Editing a minibinder against EthD

The binder covers a face of β-strands on its target, reaching a helix on one side and a proline-rich tail on the other. The target is EthD, an ethyl tert-butyl ether degradation protein from an unclassified Microbacterium, and the binder is a 64-residue design with four strands of its own.

Target sequence: MSDTEVKGLLMVQMEVAPEDVAELDAWYWEEHIPERLACPGFLSARRFQMADGSPKFVALYELDGIGALETSEYRHVIENSTARTKAVGRMATITRVEYVELHDPAPQGEPAAP

Starting binder: QTLPGYRIVSQRYFASKDGNLLMLQRLQDPDGSPDAFVIFQVPRDDNGRYRSSREFLVDLSELL

In silico complex, binder last:
């Protein structure tokens, strides 16, 4: 275990029906991203859509370390989600993955790189 | 699925607790177009081999 804190990344993918894209976007901007960025250790947030235009979206949160996901502040917002957040959860197919940054840049079985 | 003229300005690697790999690239157009991002998700199979996939993404972020 290193004394240096290793960066984390939280990836949340949401697929919604086309008619729900506007609410997903409004919720992210108006409530969800500000709520997450207020938690200690959440350094930045970016949102993306699949380039093919399908209503499948990815949010990436850069974390000061994976421990950002274990703070009392983060636990509080997860355990006290708003009605709007619960509604978004019902309209979306959600995939959530927690990542730790690697100091070794070349993984085994290297994928096709640009 | 290519970005002609763009060059990679950042390449970072991440692993999940299940050993799945994600590579995140940030690409810059020297002609001043907005940066682009590419995500490669590479889940590991039960034998530890990577099954590569590539996802091109459009940046929707307006936080400045």
């Amino acid at each position: 275990m290193s004394d240096t804190e290793v960066k984390g990344l939280l990836m949340v993918q949401m697929e919604v029906a086309p008619e729900d894209v506007a609410e997903l976007d409004a919720w992210y901007w108006e409530e969800h991203i500000p709520e997450r960025l207020a938690c200690p250790g959440f350094l930045s947030a970016r949102r993306f859509q699949m380039a093919d235009g399908s209503p499948k979206f990815v949010a990436l949160y850069e974390l000061d370390g994976i421990g950002a996901l274990e703070t009392s502040e983060y636990r509080h917002v997860i355990e006290n989600s708003t009605a709007r957040t619960k509604a978004v959860g019902r309209m979306a197919t959600i995939t959530r993955v927690e990542y730790v940054e690697l100091h070794d840049p070349a993984p085994q079985g290297e994928p096709a790189a640009p | 699925q290519t970005l002609p003229g763009y060059r990679i300005v950042s390449q970072r690697y991440f692993a999940s607790k299940d050993g799945n790999l994600l590579m995140l690239q940030r690409l810059q157009d020297p002609d001043g177009s907005p940066d682009a991002f590419v995500i490669f998700q590479v889940p590991r199979d039960d034998n530890g081999r990577y099954r590569s996939s590539r996802e091109f993404l459009v940046d929707l972020s307006e936080l400045l």

All structures and binding outcomes here are computed, and none has been measured. Each mutant is made from the running best and compared with it, and its edits are kept only if it takes over that role. Edits always name binder residues.

1. Binder F14 rests on target L9, Y99, V100 and E101, while E55 grazes target M50 and L63 lies against target W29. Do F14S, E55G and L63F together reduce affinity for the target? Yes, predicted affinity falls sharply. The mutant cannot be placed reliably, so its contacts are unknown. Trading a well-packed ring for a small polar serine is a plausible cause, but the other edits may contribute.

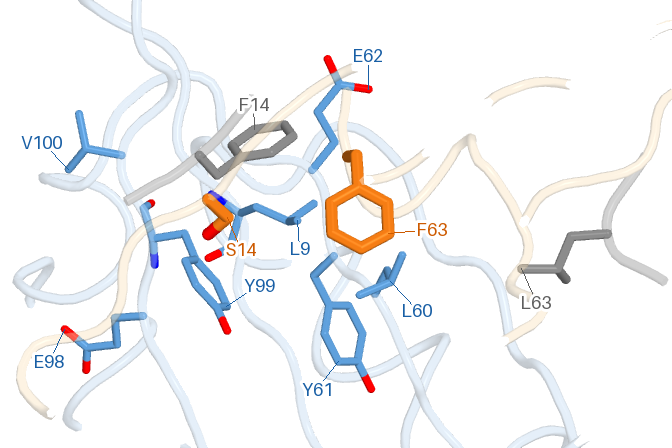
F14S and L63F laid onto the earlier pose near target L9, L60 and Y99, with old side chains gray, new ones orange and target residues blue. Only one of the repeated predictions is pictured each time, with dashes for its possible hydrogen bonds; some don't hold up in repeat predictions, and the text doesn't count them.

2. Binder N20, on the second strand, only brushes target Y99. If you were ordering a mutant, would you expect N20L to bind better or worse than the running best? Neither, it is predicted to bind about the same. The leucine packs against target V97, a chemically sensible partner, but this contact seems to add little. The starting design stays.

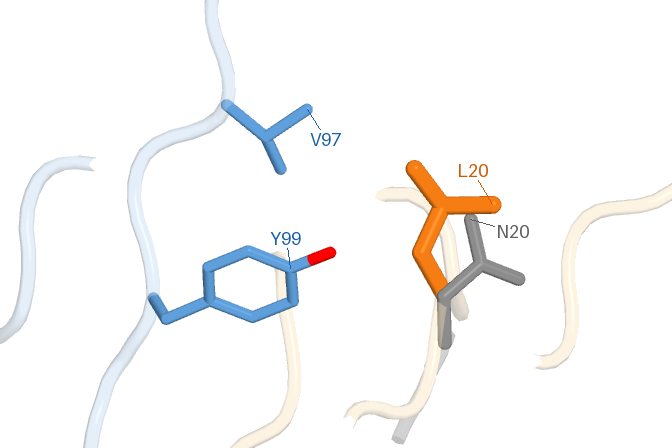
N20L beside target V97 and Y99.

3. Next to binder F14 and its patch around target Y99, A15 forms a backbone hydrogen bond with target V100 and touches L102. Binder R54 has no lasting contact. Are F14I, A15V and R54I likely to make the binder stickier? No, it is predicted to be far less sticky, and no trustworthy pose emerges. Isoleucine and valine both branch right beside the backbone and may fit this stretch badly, though no edit can be singled out.

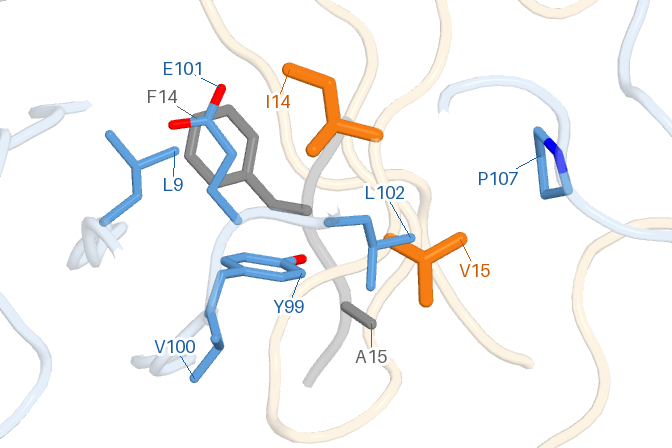
A15V and F14I laid onto the earlier pose near target L9, Y99, V100 and L102.

4. Binder L22 sits against target M11 and Y99. Suppose L22Y were introduced: what would happen to binding? It is predicted to weaken greatly, leaving no dependable model of the complex. This edit comes alone, so the loss belongs to it. A bulky ring tipped with a hydroxyl probably does not fit the nonpolar space that leucine fills.

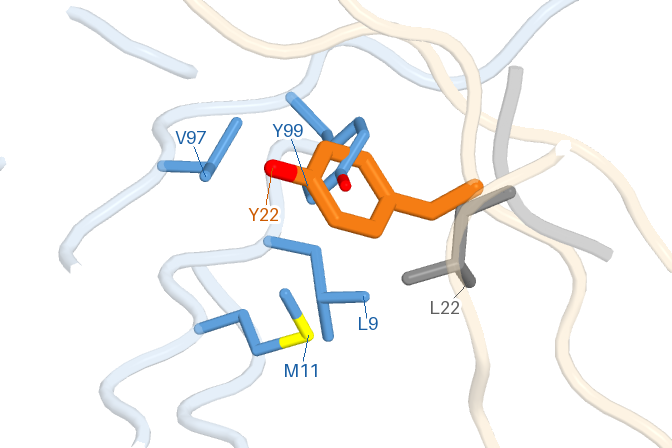
L22Y laid onto the earlier pose among target L9, M11, V97 and Y99.

5. Binder L21 leans on P107 in the target's tail. Is binding gained or reduced with L21K? Neither, the prediction is essentially unchanged. The lysine only skims target Y99, and binder I39 lets go of target L60. Position 21 is probably exposed enough to accept a charge, and the starting design remains the running best.

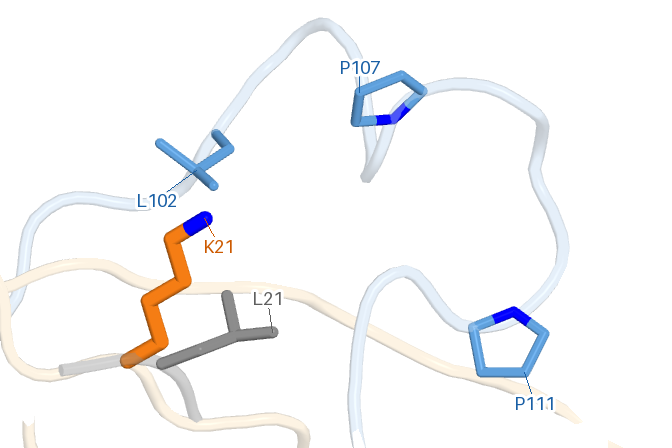
L21K near target L102, P107 and P111.

6. Binder S16 touches target Y99, R54 makes no steady contact, and D59 forms a salt bridge with target R46 while lying against F48. Do S16D, R54V and D59T reduce affinity? No, predicted affinity increases, and this mutant becomes the running best. D16 still touches target Y99, V54 stays clear, and binder Q41 gains a hydrogen bond to that same tyrosine. The pose shifts as the binder's fourth strand slides along the target: the backbones of binder T59, S61 and L63 now pair with target A51, Q49 and R47. Binder E62 takes over the salt bridge to R46, and binder L60 picks up target M50 and V58. Threonine suits strands better than aspartate and may encourage this pairing, but the edits share the credit.

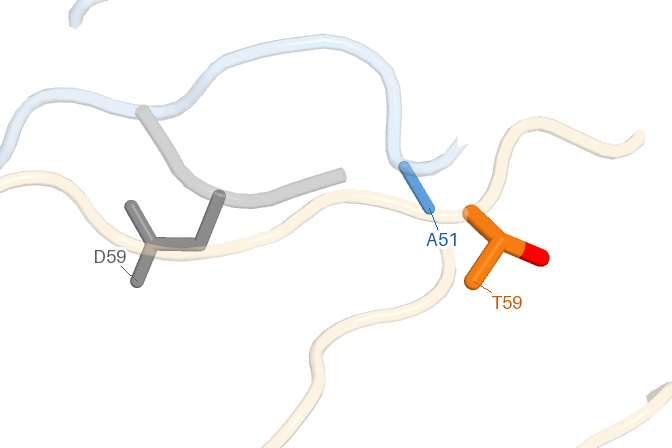
D59T beside target A51, with the old binder laid onto the new pose.

7. Binder R12 forms salt bridges with target E62 and E101, and D16 touches target Y99. The binder's own E62 pairs with target R46 and rests on F48. Would you expect a mutant with R12K, D16M and E62I to bind better or worse? Much worse, by prediction, with no credible pose. Isoleucine cannot make a salt bridge, and lysine lacks the broad, forked tip that lets arginine span neighboring acids. Either could matter, as could the methionine.

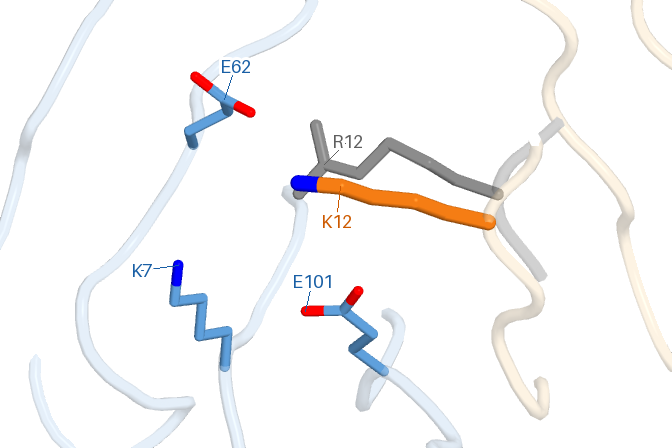
R12K near target K7, E62 and E101.

8. Binder L24 packs against target L60, and the backbone of S61 bonds to target Q49. Binder L63 bonds to the backbone of target R47 and nestles among R47, F48, Q49 and F57. Are L24A, S61D and L63W likely to make the binder stickier? No, modelled binding is far weaker, and the binder's position is uncertain. Alanine may leave a gap, aspartate may unsettle the strand and tryptophan may crowd its site, but these effects cannot be separated.

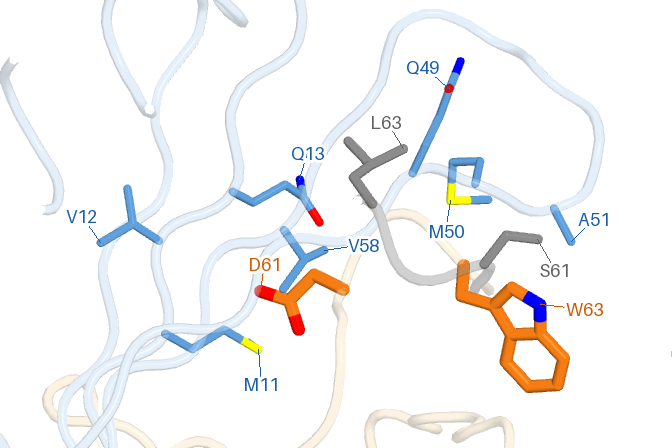
L63W and S61D laid onto the earlier pose near target M11, Q49, M50, A51 and V58.

9. Binder Y13 makes a backbone hydrogen bond with target L102 and lies against L102 and P105. Suppose Y13W were introduced: what would happen? Binding is predicted to improve, and W13 joins the running best. It keeps the bond and the packing with L102, but not the contact with P105. Binder D16 gains target V97, while binder F37 leaves target R46 and binder Q41 loses its bond to target Y99. The broader ring may cover this nonpolar edge better, although the contacts alone do not explain the gain.

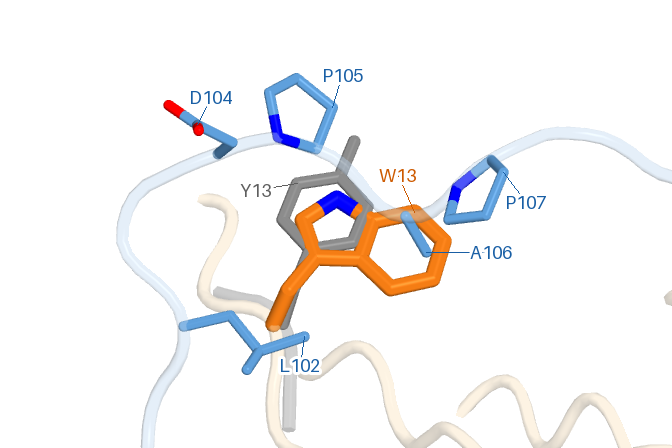
Y13W beside target L102, P105 and P107.

10. Binder Y50, in a loop, only just reaches target Q108. Is binding gained or reduced with Y50W? Predicted binding is reduced, so the tyrosine stays. This happens even though the tryptophan spreads over target G109, E110 and P111, and binder F37 regains target R46. The contacts give no clear reason, though touching more of a tail that may be mobile could be worth little.

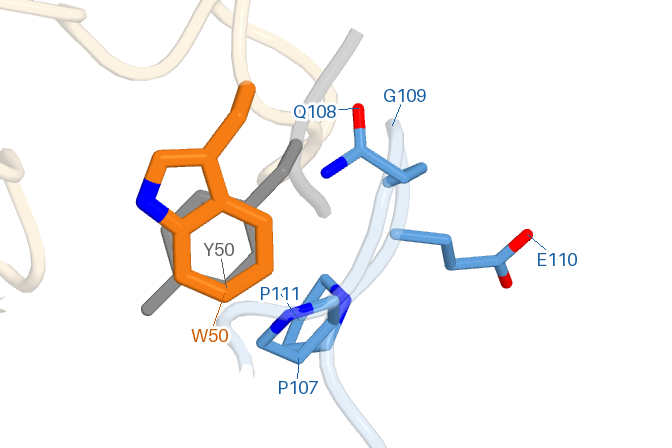
Y50W along the target's tail from P107 to P111.

11. Binder F14 still covers target L9, Y99, V100 and E101, with L22 alongside on target M11 and Y99. Binder R51 grazes target G109. Do F14H, L22M and R51S reduce affinity? Yes, computed affinity drops steeply, and no convincing complex forms. A more polar ring and a more flexible neighbor might loosen the packing around target Y99 together, though the loop edit cannot be cleared.

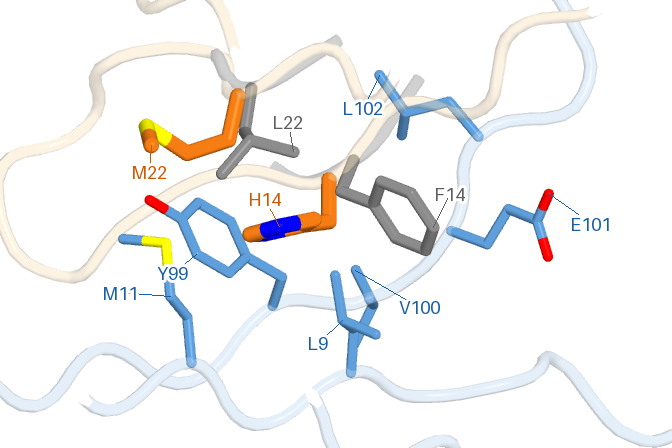
F14H and L22M laid onto the earlier pose near target L9, M11, Y99 and E101.

12. Binder W13 bonds to and packs on target L102, F14 holds its patch around target L9 and Y99, and L21 skims target L102 and P107. Would you expect a mutant with W13H, F14M and L21V to bind better or worse? Worse, the prediction says. Yet H13 and M14 keep the partners of the residues they replace, and V21 still skims L102. Giving up large aromatic rings may thin the packing even when the same residues touch, though the blame cannot be divided.

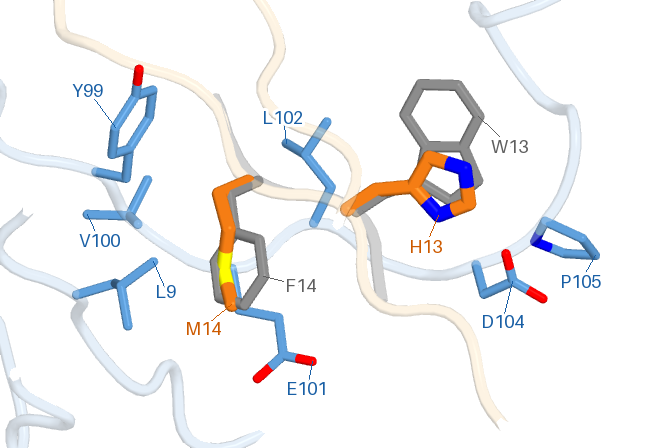
F14M and W13H near target L9, Y99, E101 and L102.

13. Binder T2 has no steady partner. A15 bonds to the backbone of target V100 and touches L102, and S61 bonds to the backbone of target Q49. Are T2D, A15M and S61L likely to make the binder stickier? Yes, it is predicted to be stickier, and all three edits enter the running best. The backbone bonds remain, M15 reaches on to target A112, L61 adds packing on target A51, and D2 stays clear. Binder Y50 gains target P111, although binder F14, L22 and L24 lose target V100, M11 and L60 respectively. Longer nonpolar side chains along the paired strands probably help, but none of these edits is tested alone.

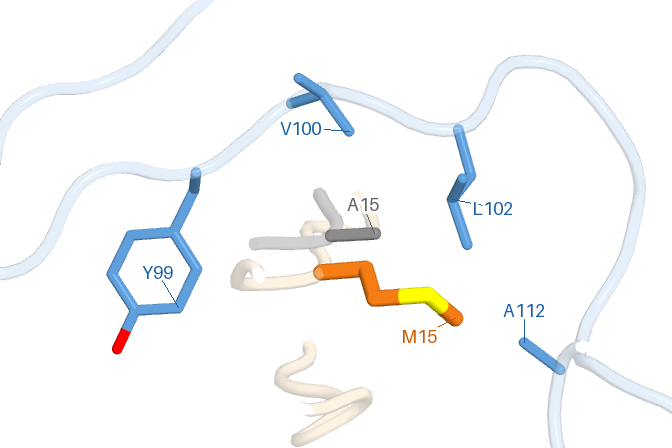
A15M near target Y99, V100, L102 and A112.

14. Binder F37 lies on target R46 and F48, M23 makes no steady contact, and L64 brushes target W29. Suppose M23R, F37H and L64Q were introduced: what would happen? Binding is predicted to weaken. H37 keeps F48 and hydrogen-bonds to R46, while R23 stays off the target and Q64 still brushes W29. The new bond may not repay the loss of a nonpolar ring, or R23 may disturb the binder's own fold.

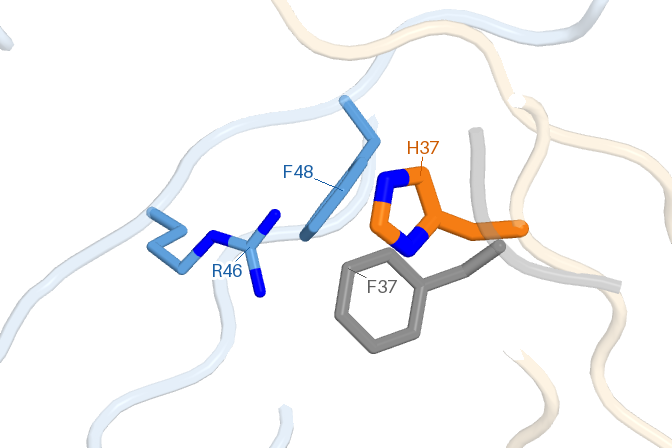
F37H beside target R46 and F48.

15. Binder E62 packs on target R46 and F48 and makes a salt bridge with R46. Is binding gained or reduced with E62Y? It is reduced in the prediction. The pose shifts, and Y62 settles against target W29, I33 and R47, bonding to the backbone of R47. Binder T59 loses its backbone bond to target A51. The glutamate probably helps hold this strand in place, and the new aromatic packing does not seem to make up for it.

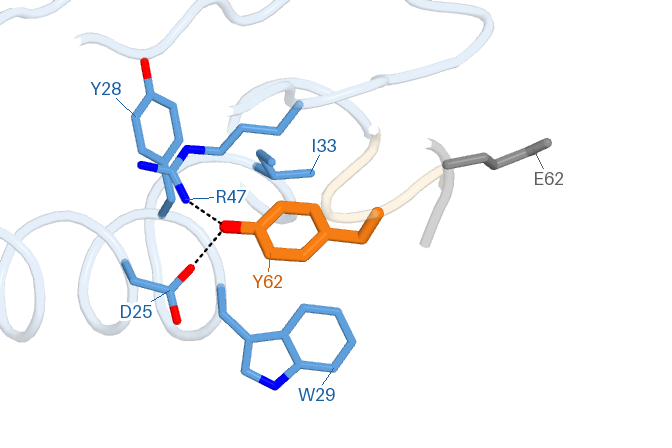
E62Y near target W29, I33 and R47, with the old binder laid onto the new pose.

16. Binder M15 bonds to the backbone of target V100 and touches L102 and A112. Does M15I reduce affinity? Yes, predicted affinity decreases greatly. Isoleucine keeps V100 and L102 but falls short of A112. Lost reach is unlikely to be the whole story, because alanine did not reach A112 either. Branching beside the backbone may be the problem, which would also fit the valine in mutant 3.

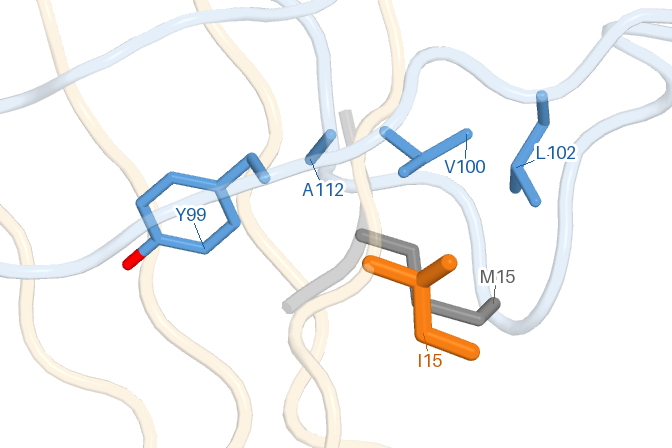
M15I near target Y99, V100, L102 and A112.

17. Binder T59 and L61 both touch target A51, and their backbones bond to target A51 and Q49 respectively. Binder L63 bonds to target R47 and packs on R47, F48, Q49 and F57. Would you expect a mutant with T59I, L61T and L63I to bind better or worse? Neither, predicted binding is about the same, and the running best stands. The backbone bonds survive and I59 and I63 keep their packing, though T61 no longer touches A51. Strand pairing seems to matter more here than the exact side chains.

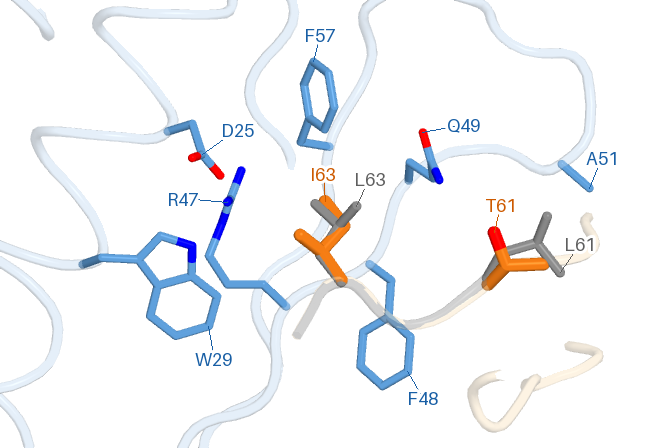
L63I and L61T near target R47, F48, Q49, A51 and F57.

18. Binder R12 makes salt bridges with target E62 and E101. Is R12E likely to make the binder stickier? No, it is predicted to be far less sticky. The binder adopts a different pose, with E12 against target R46. The reversed charge is probably repelled by the glutamates that held the arginine.

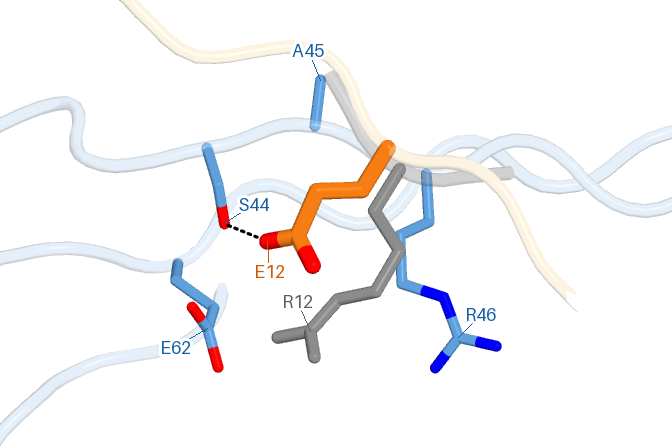
R12E near target R46 and E62, with the old binder laid onto the new pose.

19. Binder F37 rests on target R46 and F48, L63 occupies the site around target R47 and F57, and L64 grazes target W29. Suppose F37Y, L63A and L64Q were introduced: what would happen? The prediction shows little change, and the edits are not kept. The pose shifts: Y37 retains F48, A63 moves to W29, and Q64 hydrogen-bonds to target D25. Binder T59 loses its backbone bond to target A51, while binder F14 and L24 regain target V100 and L60. This end of the binder seems able to trade one arrangement for another.

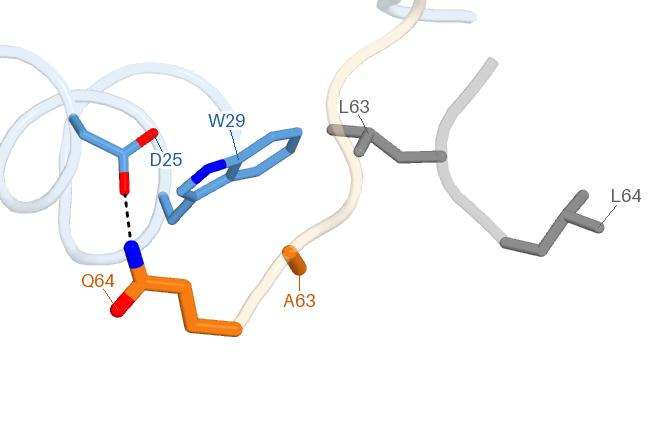
L63A and L64Q near target D25 and W29, with the old binder laid onto the new pose.

The best design overall is mutant 13, which carries T2D, Y13W, A15M, S16D, R54V, D59T and S61L. It is predicted to bind far better than the starting design, with a confidently modelled interface.

Final binder: QDLPGYRIVSQRWFMDKDGNLLMLQRLQDPDGSPDAFVIFQVPRDDNGRYRSSVEFLVTLLELL

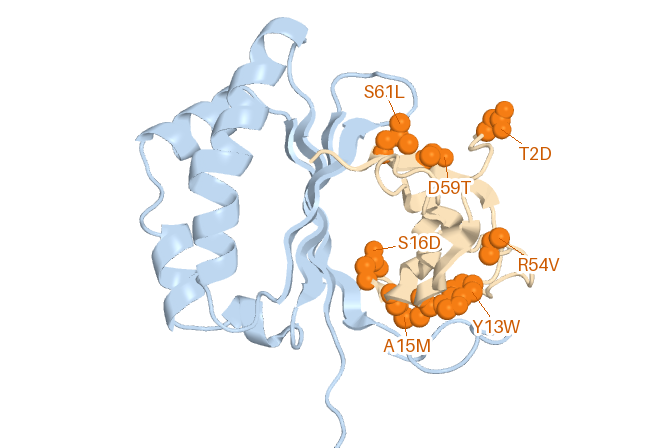
The whole final complex, with the target pale blue, the binder pale orange and side chains that differ from the start as orange spheres.

The predictions favor a binder that pairs its backbone with two stretches of this target: binder positions 13 and 15 with target L102 and V100, and binder positions 59, 61 and 63 with target A51, Q49 and R47. Along the first stretch they favor tryptophan at 13 and an unbranched side chain such as methionine at 15. The second is more forgiving, accepting threonine or isoleucine at 59, leucine or threonine at 61, and leucine or isoleucine at 63.

Between these stretches, the predictions favor nonpolar packing. That means leucine at binder position 22 and phenylalanine at 14 against target Y99, and phenylalanine or perhaps tyrosine at 37 against target F48. Every mutant that replaces F14 fares worse in the predictions, though always alongside other edits. Charges should complement the target, with binder R12 facing target E62 and E101, and binder E62 facing target R46.

The clearest things to avoid, by these predictions, are glutamate at binder position 12, isoleucine at 15, and tyrosine at 22 or 62. Tryptophan at 50 also costs predicted binding despite touching more of the tail, while the lone edits at 20 and 21 make little difference.